# Editing a minibinder against a DUF4375 domain-containing protein

The target is a DUF4375 domain-containing protein from Lentzea guizhouensis.

Target sequence: MTYASRMGERRTWRDVDGERVEGTWRHVFVSDGQAWCLVDLFVYADGMVDCWGLMTFDELTQRFASGRMTTSPPQGARGSADVLMEWTFDEPQSWLSTEGLLGELRDAIEELNGRPTSTQRCLAAVEVFRRNQTEDNRAVLRAAYQAIPEHLRIRALEDADTRDWPLAVLAAGPGNRFEFHGVERVVTEEMHAAELRYFDEREEWLNRSRRDERSPAR

Starting binder: MSKKNGLLLMMKLFPKIDDEESIKLVEKTLAKLLSIFLGIDIDSDDVEVKLEDDEIEIYIYPDDDDDDDGYRVTVEKDGDDVKVTIKKVD

Here is the predicted structure of the unmutated complex.
Amino acid sequence: MTYASRMGERRTWRDVDGERVEGTWRHVFVSDGQAWCLVDLFVYADGMVDCWGLMTFDELTQRFASGRMTTSPPQGARGSADVLMEWTFDEPQSWLSTEGLLGELRDAIEELNGRPTSTQRCLAAVEVFRRNQTEDNRAVLRAAYQAIPEHLRIRALEDADTRDWPLAVLAAGPGNRFEFHGVERVVTEEMHAAELRYFDEREEWLNRSRRDERSPAR
Amino acid sequence: MSKKNGLLLMMKLFPKIDDEESIKLVEKTLAKLLSIFLGIDIDSDDVEVKLEDDEIEIYIYPDDDDDDDGYRVTVEKDGDDVKVTIKKVD
Repeated sequence: MTYASRMGERRTWRDVDGERVEGTWRHVFVSDGQAWCLVDLFVYADGMVDCWGLMTFDELTQRFASGRMTTSPPQGARGSADVLMEWTFDEPQSWLSTEGLLGELRDAIEELNGRPTSTQRCLAAVEVFRRNQTEDNRAVLRAAYQAIPEHLRIRALEDADTRDWPLAVLAAGPGNRFEFHGVERVVTEEMHAAELRYFDEREEWLNRSRRDERSPAR
Repeated sequence: MSKKNGLLLMMKLFPKIDDEESIKLVEKTLAKLLSIFLGIDIDSDDVEVKLEDDEIEIYIYPDDDDDDDGYRVTVEKDGDDVKVTIKKVD
């Protein structure tokens, strides 16, 4: 079982027939007809969601599609929390889209079950491609890269200077166009070779770090 | 995709923010708002609200002490309301 990075505080559970089902939470806006209410959204290892009632993931998706839930209230909309706070959204520009939140919730379900997240699947696809550089394996890498929620891609390699550039280059492949942070680029053979070397160096760094970790983390 | 993001909080503070429990509620609410708008994990412990002479000061402390992404918080009194603008800076 994996806790959230902030000291494991984003952990909860519910009881199902005497069995503890682990969960976590995020936040969302739910319309009550007058305001966008800021509420907790609980998601569990069995794929159920609790947000003003227990529902399936499909039902959650339908709530977003119908406009009853959102991550991005429009300009001029009213917000509220616990009837103790009210506000008006003046310039509401969110980095988190509905699609991004849903993808993050799917990753949370996988993580609660000890299964790979979208980021981990993308990194695994890179390793397969590095060992056997066919266009079929590149297509798998490209799909895995695109499956990472957009707001999480920048941090997928945990490298603030490079961001997700190496993934974007290898996913696109030599001679092909891609867009990176609003700029259209074309992958050259030299760019592609450089990013293969990036992952060679990253592997060396990670292996060295693992050998140096003799003491328990916390 | 670097455009950040104003958030106007017209806080009708029920009752007034004059005790520790009310301040903690505001901190918790702001952390939730920031988590949605910024798409990152912000805890109520990362937000501090202070009251000084009828002014509200809001501080945001991400987990990393020297987070160079930075956030610029502007607090402006607008009549009986408080306008809070939070922008992620480069």

All structures and binding outcomes here are model predictions, and experiments might show otherwise.

## Round 1

Problem: Binder N5, in the first helix, grazes target Q93 and W95. What does N5->Q do?

Solution: The modelled interface improves, and this design becomes the template for further edits. Q5 has no steady target contact, but the binder shifts, bringing its F14, K16 and L25 against target M85, L84 and D82 while other first-helix contacts lapse. The benefit may come from this repositioning.

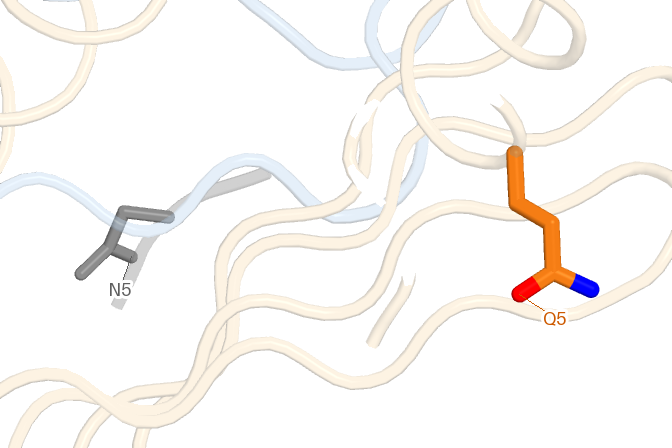
N5->Q, with the old binder laid onto the new pose and no target residue in range; close-ups show old side chains gray, new ones orange and target residues blue. Only one of the repeated predictions is pictured each time, with dashes for its possible hydrogen bonds; the text counts only contacts that most of the models share.

## Round 2

Problem: Binder loop residue F14 rests on target M85, while binder T85, in the fourth strand, packs against target D90 and hydrogen-bonds to its backbone. How do F14->V and T85->K fare together?

Solution: The pair ranks worse. In a shifted pose, V14 meets target L84 through packing and a backbone hydrogen bond, and K85 finds no steady partner. Either edit could be responsible.

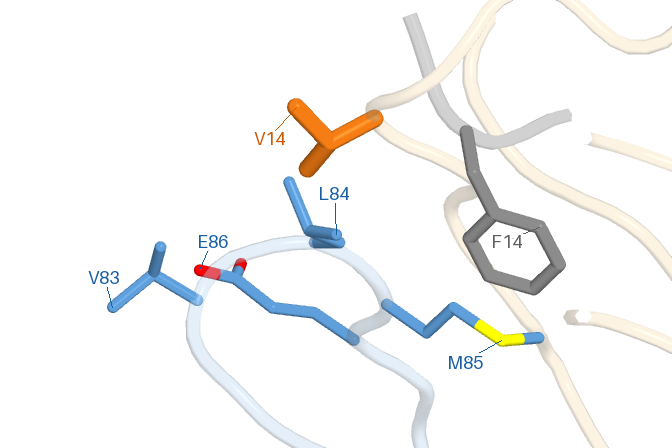
F14->V beside target V83, L84, M85 and E86.

## Round 3

Problem: Binder F14 lies against target M85, and nearby binder I17 brushes target L84. What follows from F14->W with I17->V?

Solution: The design ranks far worse, and the binder cannot be placed reliably. Tryptophan may be too bulky here, but its effect cannot be separated from that of shortening I17.

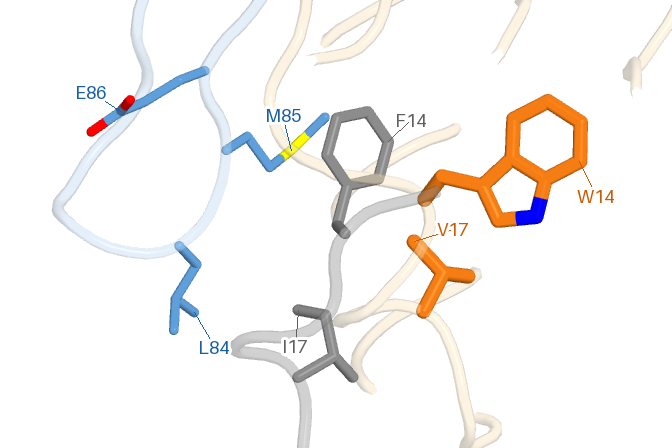
F14->W and I17->V, laid onto the earlier pose, with target L84, M85 and E86.

## Round 4

Problem: Binder F37, in the second helix, nestles among target F29, P73, F89, P92 and S94, with a backbone hydrogen bond to W95. What is expected of F37->T?

Solution: It is predicted to be very harmful, leaving no dependable pose. A small, polar threonine probably cannot fill the largely hydrophobic pocket that holds the ring.

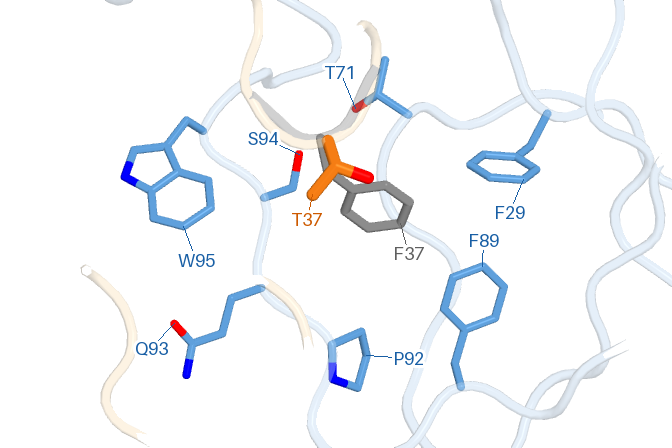
F37->T among target F29, T71, F89, P92, Q93, S94 and W95.

## Round 5

Problem: Binder F14 leans on target M85. How does F14->M compare?

Solution: The modelled interface deteriorates. The binder moves, and M14 only skims target V83 and L84. Hydrophobicity alone seems insufficient, perhaps because a flexible chain lacks the ring's flat packing surface.

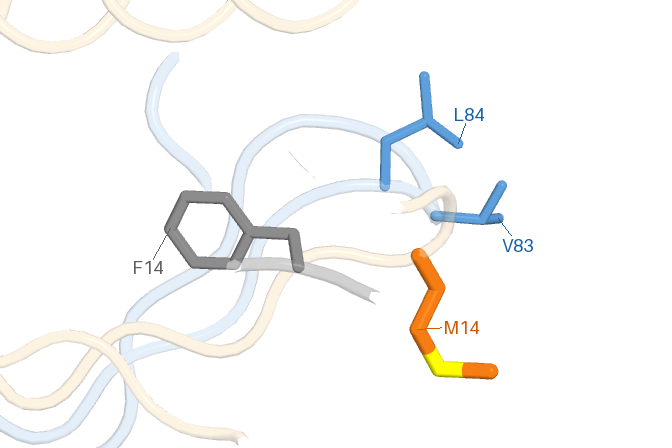
F14->M near target V83 and L84, with the old binder laid onto the new pose.

## Round 6

Problem: Binder D41, in the loop after the second helix, forms a salt bridge with target R10. What does D41->T do?

Solution: It ranks worse. T41 still touches and hydrogen-bonds to R10, but the pose shifts. A neutral hydroxyl is probably a poorer partner for arginine than a carboxylate.

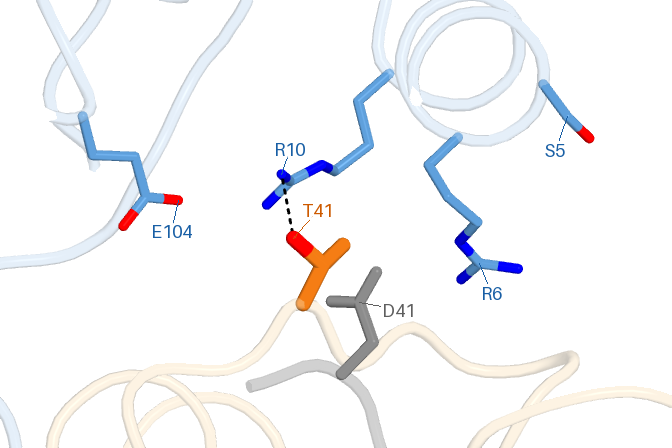
D41->T with target S5, R6, R10 and E104.

## Round 7

Problem: Binder F37 fills the pocket by target F29 and F89. Binder V84, in the fourth strand, packs against target W87 and shares backbone hydrogen bonds with T88 and D90. How do F37->Y and V84->N fare?

Solution: Together they are predicted to be very harmful, and no reliable pose emerges. Both put polar groups at hydrophobic contacts, so either or both may be the cause.

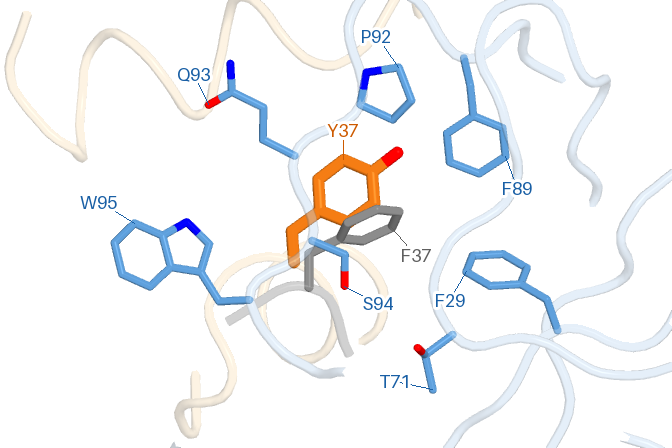
F37->Y among target F29, T71, F89, P92, Q93, S94 and W95.

## Round 8

Problem: Binder K87, in the fourth strand, makes a salt bridge with target E91. What follows from K87->E?

Solution: The modelled interface deteriorates. The binder shifts and E87 has no lasting contact, plausibly because the two glutamates repel.

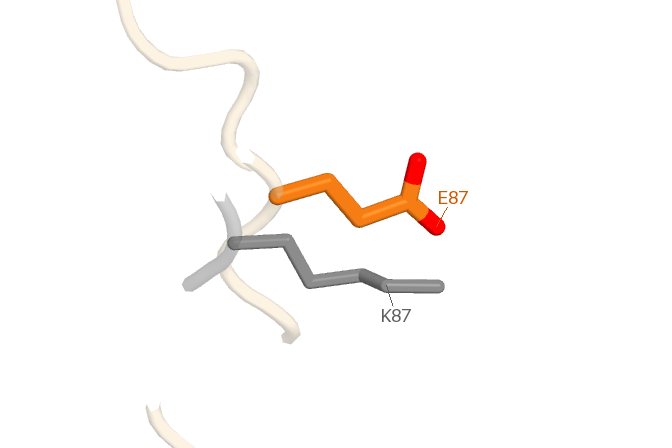
K87->E, with the old binder laid onto the new pose and no target residue in range.

## Round 9

Problem: Binder L38, in the second helix, sits against target W95. What is expected of L38->I?

Solution: It is predicted to be helpful and joins the template. I38 keeps the W95 contact, binder F37 gains a backbone hydrogen bond to target L96, and binder D63 pairs with target R155. Binder D81 releases target R78 and T88. Isoleucine's different branching may seat the helix more snugly.

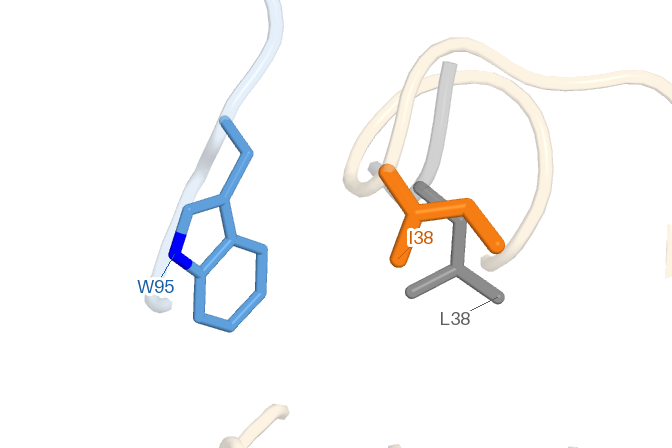
L38->I beside target W95.

## Round 10

Problem: In this template, binder L25 in the second helix touches target L84. What does L25->K do?

Solution: It is predicted to be harmless but brings no gain, so the template stays. K25 still meets L84, suggesting that lysine's hydrocarbon stem can stand in for leucine.

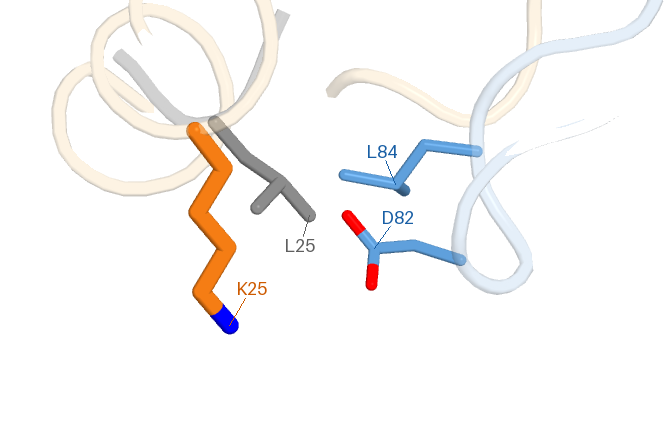
L25->K with target D82 and L84.

## Round 11

Problem: Binder loop residues D63 and D69 form salt bridges with target R155 and R163, respectively. How do D63->N and D69->E fare?

Solution: The pair ranks about the same and is not kept. E69 preserves its bridge, while N63 only brushes target R155 and A160. The bridge at binder position 63 appears dispensable, at least in this combination.

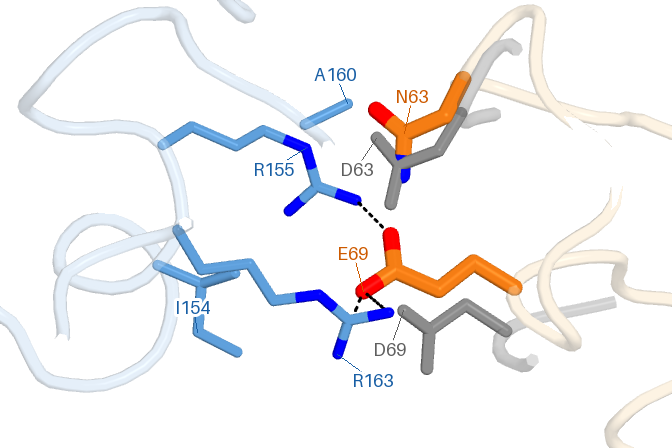
D63->N and D69->E with target I154, R155, A160 and R163.

## Round 12

Problem: Binder F14 still rests on target M85. What follows from F14->Y?

Solution: The modelled interface deteriorates sharply. Y14 lies against target L84 and E86 and hydrogen-bonds to E86, but in the shifted pose binder F37 loses target P73. The hydroxyl may favor a different placement at the expense of packing elsewhere.

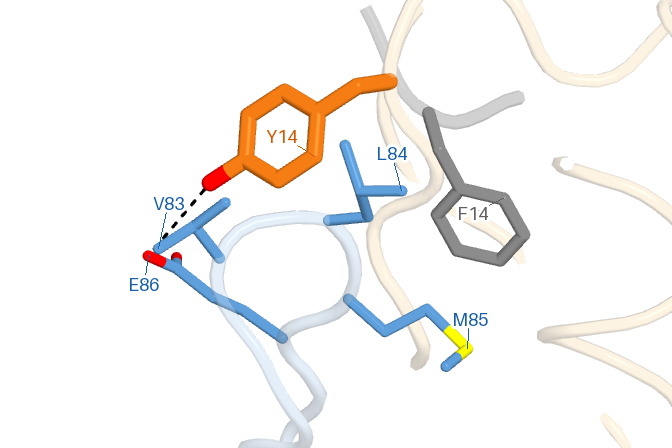
F14->Y with target V83, L84, M85 and E86, the old binder laid onto the new pose.

## Round 13

Problem: Binder D63 pairs with target R155, and binder Y71, in the third strand, touches target W95. What is expected of D63->E with Y71->W?

Solution: The combination ranks worse. E63 has no steady partner. W71 reaches target Q93 as well as W95, but binder I38 loses W95 and binder I86 loses target P92. The larger ring may crowd its neighbors, though neither edit is tested alone.

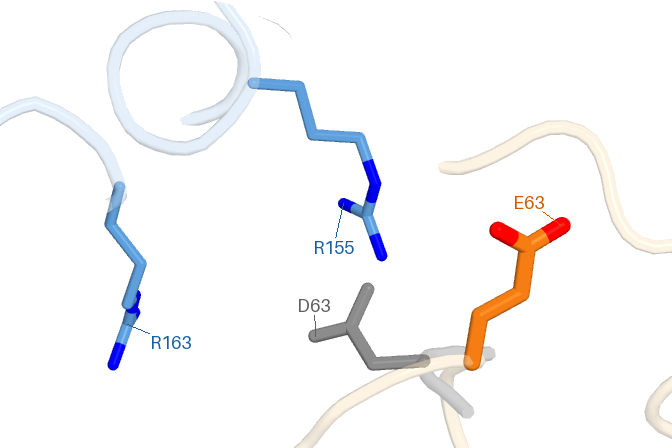
D63->E with target R155 and R163.

## Round 14

Problem: Binder V84 contacts target W87, T88 and D90, while binder K87 bridges to target E91 and touches Q93. How do V84->I and K87->E fare?

Solution: They rank far worse. The binder shifts, and neither new residue holds a steady contact. Charge repulsion may contribute, as in round 8, but this pair cannot show each edit's share.

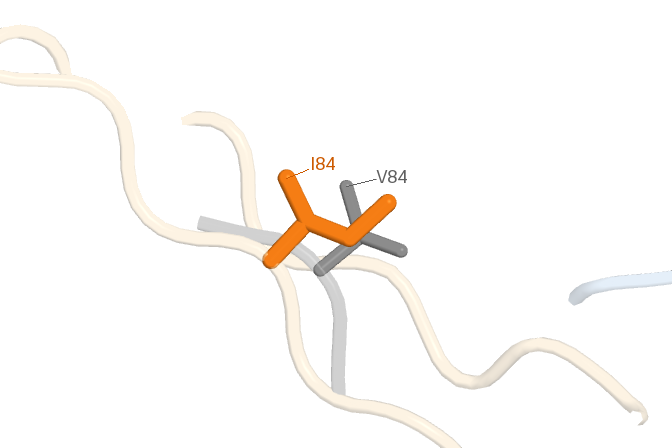
V84->I, with the old binder laid onto the new pose and no target residue in range.

## Round 15

Problem: Binder V84 packs against target W87, its backbone bonded to T88 and D90. What does V84->I do alone?

Solution: It is predicted to be very harmful even by itself. I84 loses all those contacts as the pose changes. One extra carbon may be too much where the binder's strand pairs closely with the target's backbone.

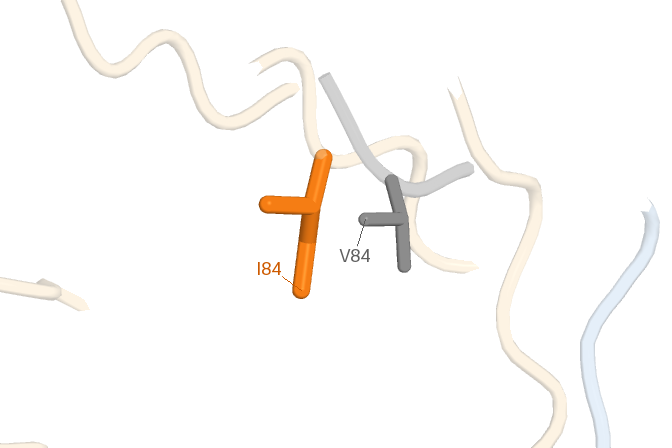
V84->I alone, with the old binder laid onto the new pose and no target residue in range.

## Round 16

Problem: Binder G6 and L8, in the first helix, have no steady target contacts. What follows from G6->Q with L8->K?

Solution: The modelled interface improves, and both edits enter the template. Neither new residue settles against the target, although binder T29 gains a hydrogen bond to target D82 and binder D81 regains target R78 and T88. Those D81 contacts also return in rounds 10, 11 and 13 without a benefit, so they explain little. Replacing glycine may steady the helix, and lysine may suit an exposed site, but neither effect is isolated.

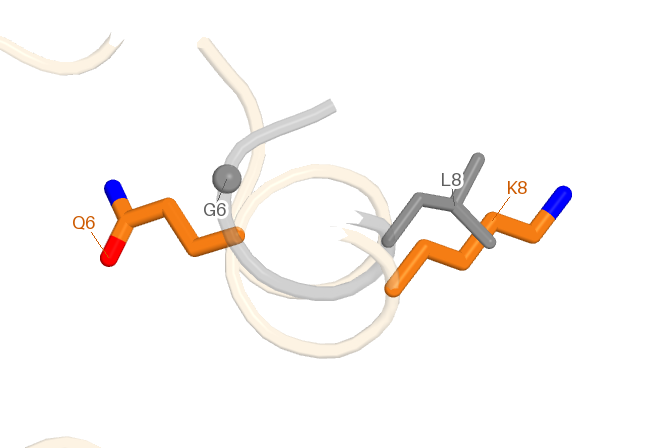
G6->Q and L8->K, with no target residue in range.

## Round 17

Problem: Binder K87 touches target E91 and Q93, forming a salt bridge with E91. What is expected of K87->N?

Solution: It is predicted to be harmless, and the template is unchanged. N87 merely grazes target E91, Q93 and W95. Given round 8, avoiding a negative charge here seems to matter more than keeping the bridge.

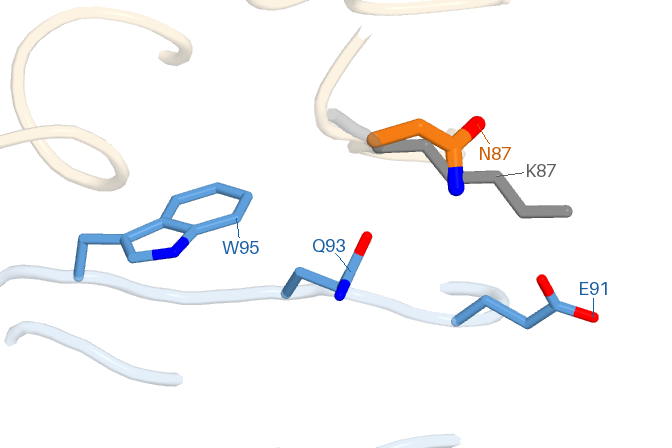
K87->N with target E91, Q93 and W95.

## Round 18

Problem: Binder T29, in the second helix, hydrogen-bonds to target D82 and packs against M85. How does T29->I compare?

Solution: The modelled interface holds level, so the edit is not kept. I29 gives up the hydrogen bond but touches target A81 and M85. The added packing may offset the loss.

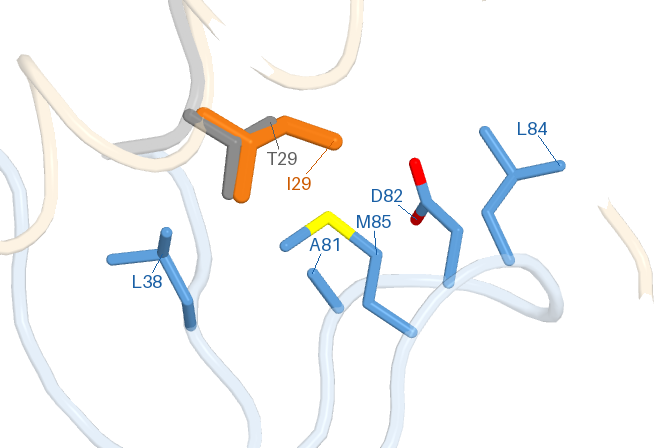
T29->I with target L38, A81, D82, L84 and M85.

## The final design

The best design is the template from round 16, carrying N5->Q, G6->Q, L8->K and L38->I. It ranks far better than the start, and its interface is predicted with confidence.

Final binder: MSKKQQLKLMMKLFPKIDDEESIKLVEKTLAKLLSIFIGIDIDSDDVEVKLEDDEIEIYIYPDDDDDDDGYRVTVEKDGDDVKVTIKKVD

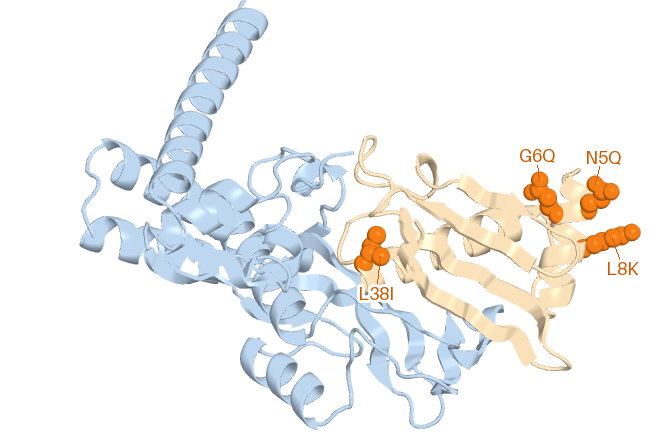
The final complex, with the target pale blue, the binder pale orange and side chains that differ from the start as orange spheres.

## What this target wants

The predictions favor a binder built around three contacts. Binder F37 fills the pocket lined by target F29, P73, F89 and P92, and appears to need a large nonpolar side chain. Binder V84 sits against target W87 in a strand bonded to the backbone of target T88 and D90, where even isoleucine seems too large. Binder F14 covers target M85, and every variant replacing it ranks worse.

Around these, the predictions favor isoleucine at binder position 38 against target W95, and aspartate at binder position 41 opposite target R10. Binder position 87 accepts lysine or neutral asparagine near target E91, while positions 25 and 29 tolerate the polar and nonpolar options tried. The first helix does best with Q5, Q6 and K8, although none holds a steady target contact.

The edits to avoid are those that shrink binder F37, enlarge V84, replace F14, neutralize D41 or put a negative charge opposite target E91. A new hydrogen bond is unlikely to compensate if the surrounding packing is lost.